A minibinder for a cyanobacterial DUF1036 protein

The starting design was an 89-residue minibinder that laid a face of its beta sheet across the strands and neighbouring loops of its target, a DUF1036 domain-containing protein from Cyanobacteriota. None of these binders was made or assayed; all structures and outcomes are predictions.

Target sequence: MEGCTITDLKVNGKQNCYILSSDAMEKIQAETGVSTNLEPGTYVIKIREGSFSYTTGLERWGEPLVMLWIYGGKFINKKTNIEVGATWSTLNGIDDTLTLEVVETASLCAFFFDTYLEDNEGEVTISVVKI

Starting design: LLSLKETLDLLKEAGYIDFEIDGDKVKVVVKEGKNSDNVVLLSAQKYGDTYAYLYMVKADGYIYLVFITIKDDNGNIYSYVEVRAFPAR

In silico complex, binder last:
């Protein structure tokens, strides 16, 4: 059996967090996000470990939401079965997974979304598992 | 929390989309639109035949991120919409 390839992305709540502002996507791609390339193959992507808190004062709002920006190349999100050149997706820390079939090398960029950076704590690890 | 339809209606009112929901499928047409206090286009990207849009909608103490992926296959339009709610602070 050919082995799985596992790539871990550590998404830090301060270093890899998009601050809601007028900043352009090029900042996210070049600076803010944590990125890896996806060579052709089938991938399962999920949060493997870690935790994140948006604020200590609000008990009701849920697990961190990790943003995934996939672009370039060609790939199929298995939810839609449509081949695209770019898409957004998200992961929660509970049961979300993203399954992709990569046809041509694409880039994966992961980051947090928040309106206040100062309140953020923690870090999650996203495992990118090539089957 | 707003439903998918309610969230998309706010984008439609801002002039950013027309849409039609059929069961679990959403057909979306993206238009030029205008930002407002409550509805903002954050990103619009084109990669080949694919267009990817990210909008922010603010309502009732929540921020809704609306992700729209459009594939234009020689006039055959395929669309995918995902919405995620985030508590506003």

Binder strands 3 to 6 formed the interface, covering a hydrophobic stretch of the target that included Met67, Trp69, Trp88 and Phe113.

The first step, leucine 65 to isoleucine, roughly matched the starting design in silico. On strand 5, the leucine had touched target Met67 and Phe113, whereas isoleucine touched Leu20 and Phe113. One hydrophobic contact apparently substituted for another, and the start remained the working design.

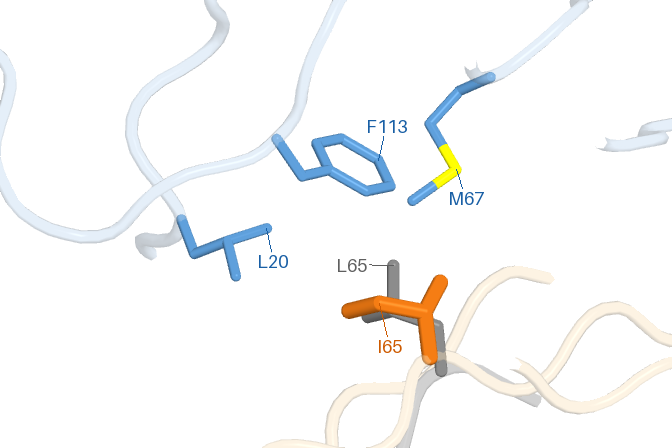
Leucine 65 to isoleucine, with the old side chain gray, the new one orange, and target Leu20, Met67 and Phe113 blue. The close-ups each come from a single predicted structure, whose polar contacts are dashed; the discussion ignores those that don't recur across predictions.

Mutating arginine 89 to tryptophan gave a variant that underperformed badly in silico. This terminal loop residue had rested against target Tyr116, and the variant could not be placed reliably on the target. Lost charge or added bulk may have mattered, but the original contact hardly explains so large a drop.

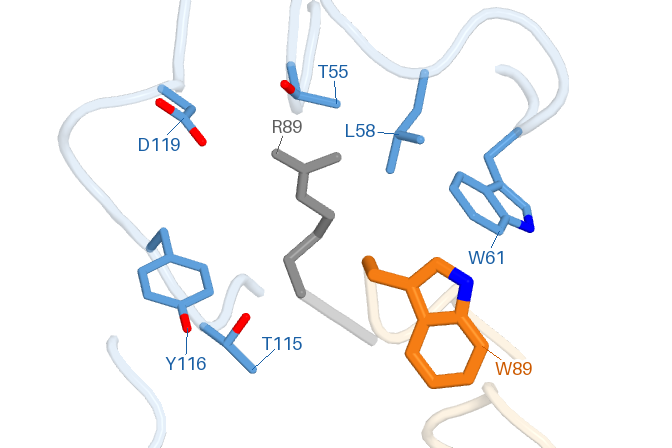
Arginine 89 to tryptophan, near target Trp61, Tyr116 and Asp119.

Arginine 84 to tyrosine also underperformed by a wide margin. From strand 6, the arginine had touched target Leu65, hydrogen-bonded to Thr90 and formed a salt bridge with Asp96. No dependable binding arrangement emerged, plausibly because a neutral ring cannot replace that charge pair.

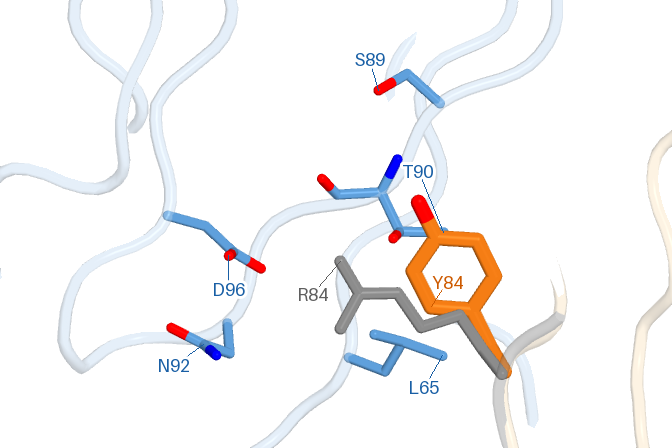
Arginine 84 to tyrosine, near target Leu65, Thr90 and Asp96.

The next step paired methionine 56 to isoleucine with phenylalanine 86 to aspartate, and it severely underperformed in silico. Binder Met56 on strand 4 had met target Leu20, while Phe86 on strand 6 had met target Tyr54 and Phe113. The variant's placement was uncertain, and either mutation could have disturbed this hydrophobic packing.

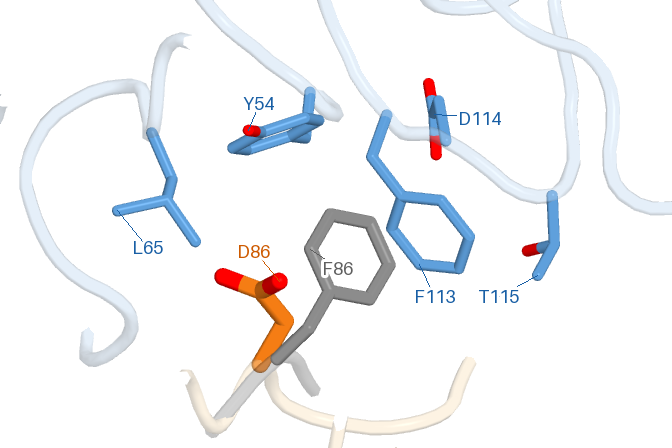
Phenylalanine 86 to aspartate, beside target Tyr54, Phe113 and Asp114.

On its own, methionine 56 to valine greatly underperformed the working design. Valine is short and branched, so it may have failed to reach target Leu20, though the modelled complex was too uncertain to show this. A similar problem could have affected the earlier isoleucine.

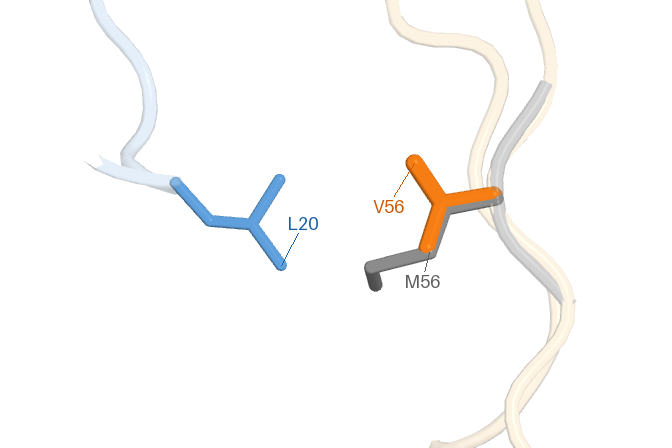
Methionine 56 to valine, beside target Leu20.

With threonine 50 to tyrosine, the design again underperformed heavily in silico. This strand 4 threonine had nestled against target Val84 and Ala86 while hydrogen-bonding to the backbone of Gly85. The variant found no convincing fit. Tyrosine also has a hydroxyl, but probably holds it too far out to make the same bond.

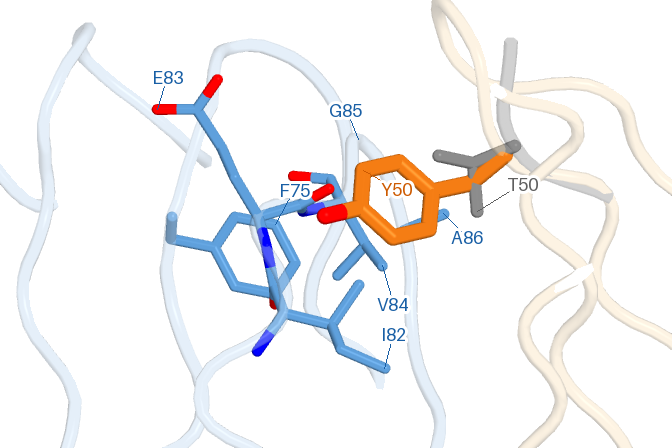
Threonine 50 to tyrosine, near target Val84, Gly85 and Ala86.

Alanine 88 to aspartate outperformed the working design in silico and was carried forward. Neither residue made a lasting target contact from this loop position. Elsewhere, binder Leu54 gained contact with target Phe113, and binder Leu42 lost target Leu20. These shifts do not clearly explain the gain.

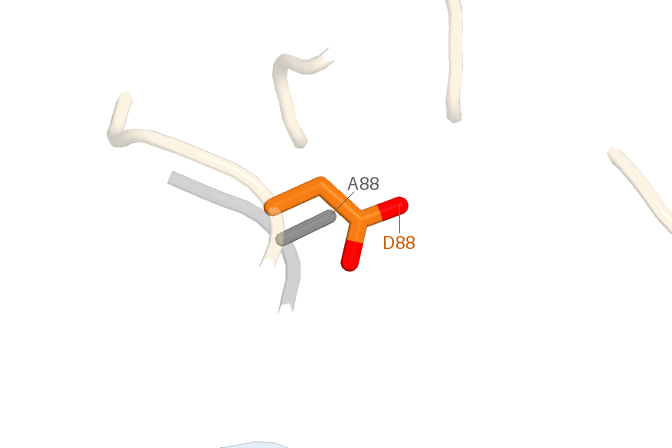
Alanine 88 to aspartate, with no target residue near enough to draw.

Serine 43 to leucine together with phenylalanine 67 to tyrosine markedly underperformed the new working design. Binder Ser43 on strand 3 had touched target Met25, and Phe67 on strand 5 had lain against target Met67, Trp88 and Thr90. Crowding by leucine or burial of tyrosine's hydroxyl could have been responsible, but there was no trustworthy structure to inspect.

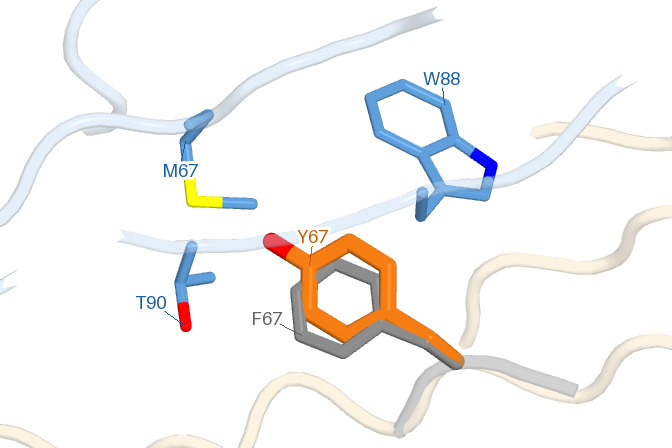
Phenylalanine 67 to tyrosine, beside target Met67, Trp88 and Thr90.

Combining phenylalanine 67 to aspartate with arginine 84 to tyrosine likewise underperformed sharply in silico. The pair put a charge where a ring had faced target Met67 and Trp88, and removed the salt-bridge partner of target Asp96. The binder's position was left unresolved. Since the tyrosine had already been very costly alone, the aspartate's share is unknown.

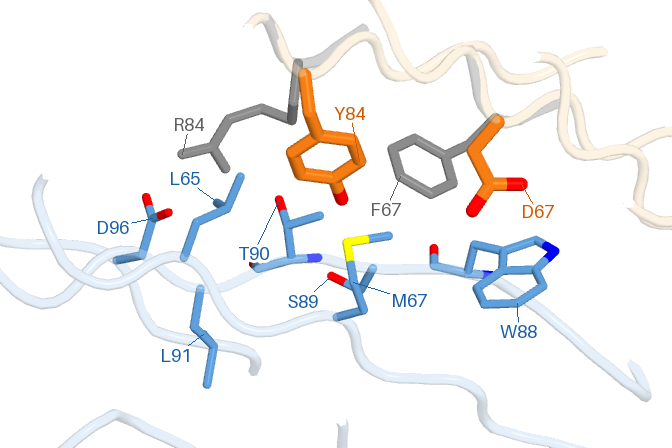
Arginine 84 to tyrosine and phenylalanine 67 to aspartate, near target Met67, Trp88, Thr90 and Asp96.

Leucine 10 to methionine with phenylalanine 86 to isoleucine came out about level, and neither was kept. Binder position 10, in helix 1, had no steady hold on the target either way. Binder Phe86 by now only grazed target Leu20 and Leu65, whereas isoleucine settled against Tyr54 and Phe113. Hydrophobic contact alone seemed to add little there.

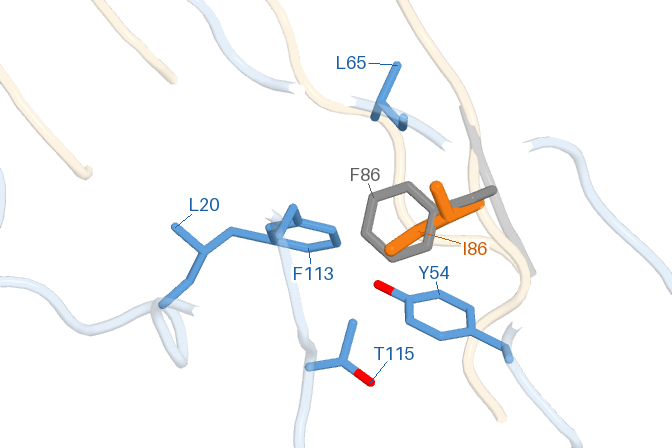
Phenylalanine 86 to isoleucine, among target Leu20, Tyr54, Leu65 and Phe113.

Tyrosine 47 to methionine underperformed in silico. The strand 3 tyrosine had spanned target Trp69, Tyr71, Gly72, Gly85 and Ala86, and methionine let go of Trp69 and Gly72. Contacts also shifted around target Leu20 and Phe113. A broad ring probably covered this aromatic, glycine-rich patch better than a narrow chain.

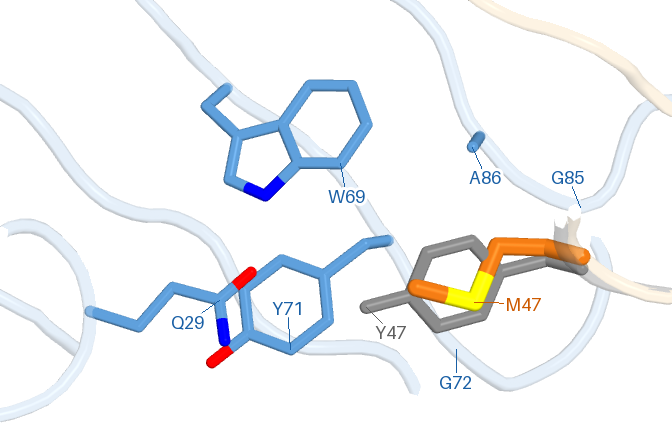
Tyrosine 47 to methionine, near target Trp69, Tyr71 and Gly72.

Changing phenylalanine 67 to methionine outperformed the working design in silico, and the mutation was kept. The new side chain retained target Trp88 and Thr90 and exchanged target Met67 for Ser89, while binder Ala52 picked up target Ala86. A flexible hydrophobic chain may have followed this target strand more comfortably than a rigid ring.

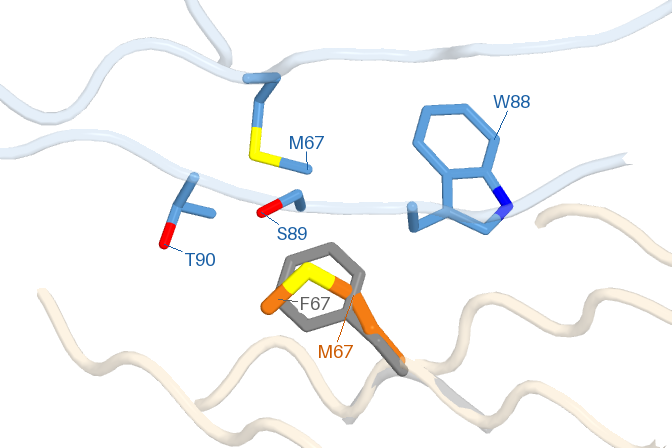
Phenylalanine 67 to methionine, beside target Met67, Trp88, Ser89 and Thr90.

Leucine 42 to serine plus alanine 52 to tyrosine underperformed drastically. Binder Leu42 on strand 3 had covered target Leu20 and Ser21, and Ala52 on strand 4 had sat against target Trp69 and Ala86. No credible complex was predicted. Serine may have removed useful hydrophobic surface, or tyrosine may have overfilled a tight space.

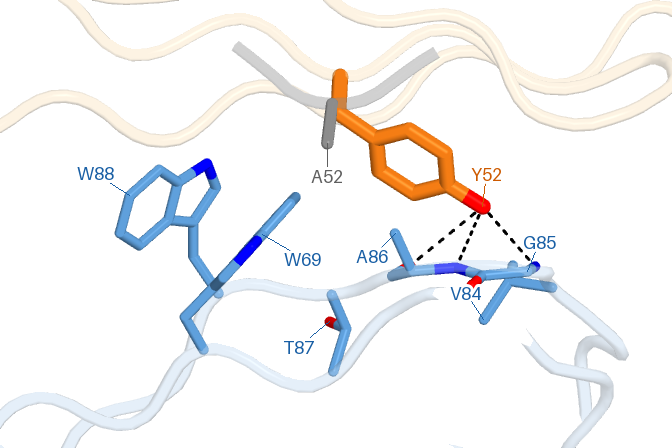
Alanine 52 to tyrosine, near target Trp69, Ala86 and Trp88.

Tyrosine 80 to aspartate made little difference in silico and was not adopted. Both side chains reached target Thr80 from strand 6, with some contacts reshuffled elsewhere. Tolerance of such different chemistry suggests that the ring contributed little.

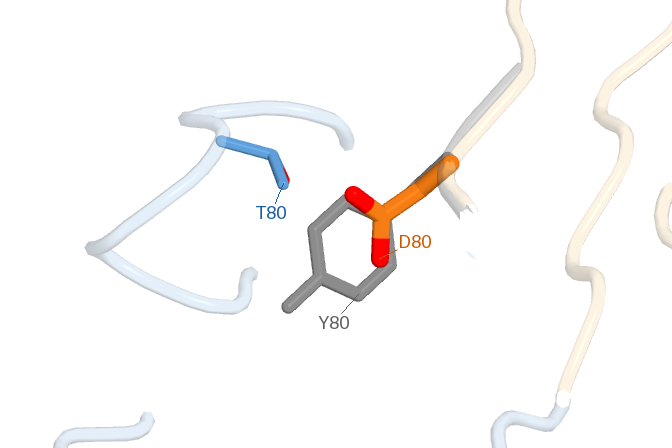
Tyrosine 80 to aspartate, beside target Thr80.

A step joining serine 43 to leucine with arginine 89 to asparagine underperformed by a large margin. Binder Ser43 had still adjoined target Met25. In this working design, binder Arg89 made salt bridges with target Asp114 and Asp119, plus hydrogen bonds to Asn120 and the backbones of Tyr54 and Tyr116. Short, neutral asparagine would be unlikely to preserve that network. However, the variant's placement was unreliable, and the leucine had appeared in an earlier poor pair.

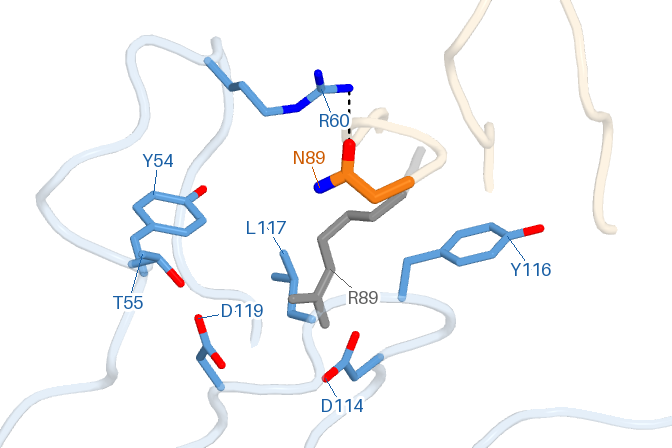
Arginine 89 to asparagine, near target Tyr54, Asp114, Tyr116 and Asp119.

Leucine 54 to valine with proline 87 to alanine performed on a par with the working design, which stayed unchanged. On strand 4, valine kept target Trp88 but lost Phe113. On strand 6, alanine gave up proline's contact with target Trp61 and merely brushed Arg60. Other packing shifted too, and a new backbone hydrogen bond between binder Leu42 and target Ser22 may have helped offset the losses.

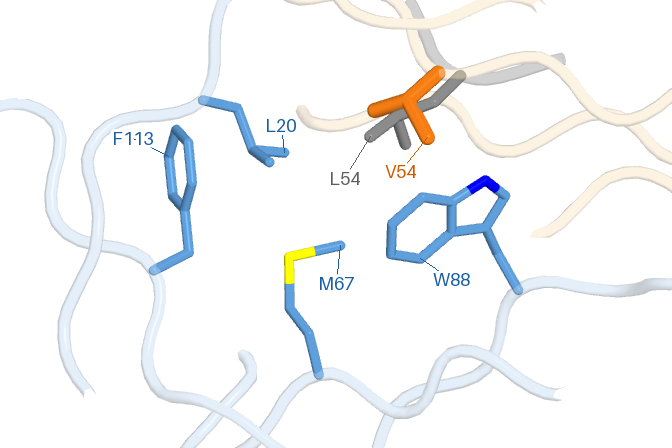
Leucine 54 to valine, among target Met67, Trp88 and Phe113.

Together, lysine 71 to arginine and phenylalanine 86 to arginine outperformed the working design in silico, and both were retained. On strand 5, Arg71 kept the lysine's contact with target Ile82 and its hydrogen bond to the Glu83 backbone, but lost packing against Glu83 and Val84. Where Phe86 had touched only target Leu20, Arg86 lay against Tyr54, Leu65 and Asp114, hydrogen-bonded to the Phe113 backbone and formed a salt bridge with Asp114. Arginine's long stem and charged tip seem suited to this mixed hydrophobic and acidic patch, although neither mutation was tried alone.

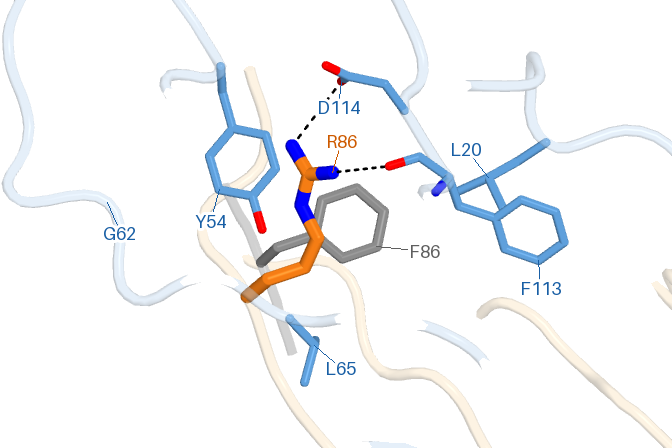
Phenylalanine 86 to arginine, among target Tyr54, Leu65, Phe113 and Asp114.

Reverting methionine 67 to phenylalanine underperformed in silico. The ring regained target Met67 and lost Ser89, while binder Leu54 lost its own contact with target Met67. The preference for methionine therefore held in a second background.

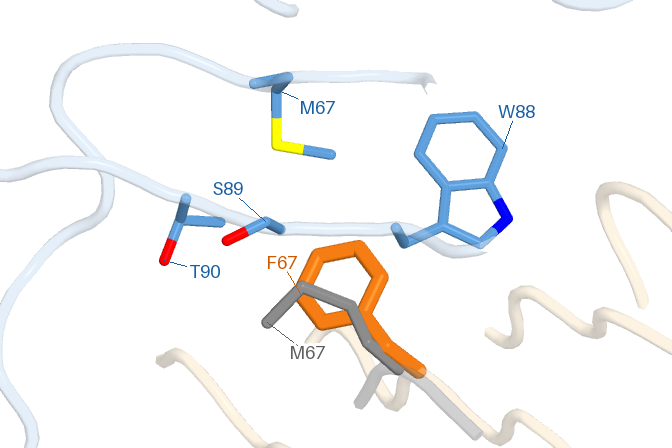
Methionine 67 to phenylalanine, beside target Met67, Trp88, Ser89 and Thr90.

Leucine 42 to serine with arginine 89 to tyrosine underperformed steeply. Binder Leu42 had covered target Leu20 and Ser21, while Arg89 now only skimmed target Tyr54, Thr55, Asp114 and Thr115. The variant had no well-defined placement. Both positions had figured in earlier large drops, so either mutation could have been the cause.

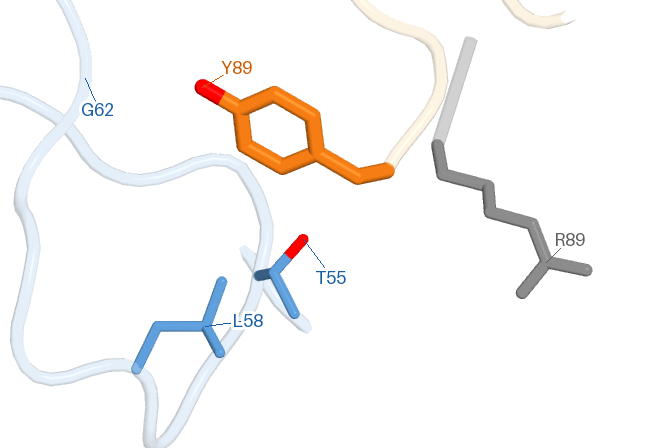
Arginine 89 to tyrosine, near target Thr55, Leu58 and Gly62.

The best design of the series far outperformed the start in silico and had a confidently predicted interface. It carried phenylalanine 67 to methionine, lysine 71 to arginine, phenylalanine 86 to arginine and alanine 88 to aspartate.

Final design: LLSLKETLDLLKEAGYIDFEIDGDKVKVVVKEGKNSDNVVLLSAQKYGDTYAYLYMVKADGYIYLVMITIRDDNGNIYSYVEVRARPDR

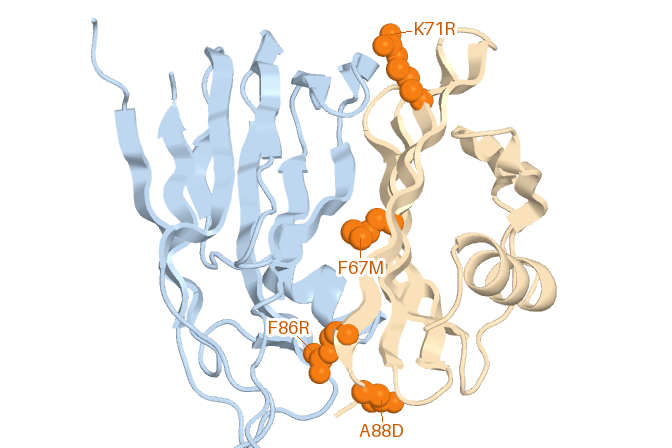
The final complex, with the target pale blue, the binder pale orange and side chains that differ from the start as orange spheres.

For this target, the predictions favored a sheet with a hydrophobic centre: binder Leu54 and Leu65 over target Met67 and Phe113, and a flexible methionine at binder position 67 along target Trp88 to Thr90. Around it, they favored an aromatic ring at 47 against target Trp69, a small hydrogen-bonding residue at 50 by target Gly85, and methionine at 56 by target Leu20. Arginines at binder positions 84 and 86 complemented target Asp96 and Asp114, though Arg86 was assessed only alongside Arg71. Binder Asp88 and Arg89 were preferred for less clear reasons, while position 80 was tolerant. The predictions argued against tyrosine at binder positions 50 or 84, valine at 56 and tryptophan at 89, and, from paired mutations only, against enlarging positions 43 or 52, shrinking 42, or placing aspartate at 67 or 86.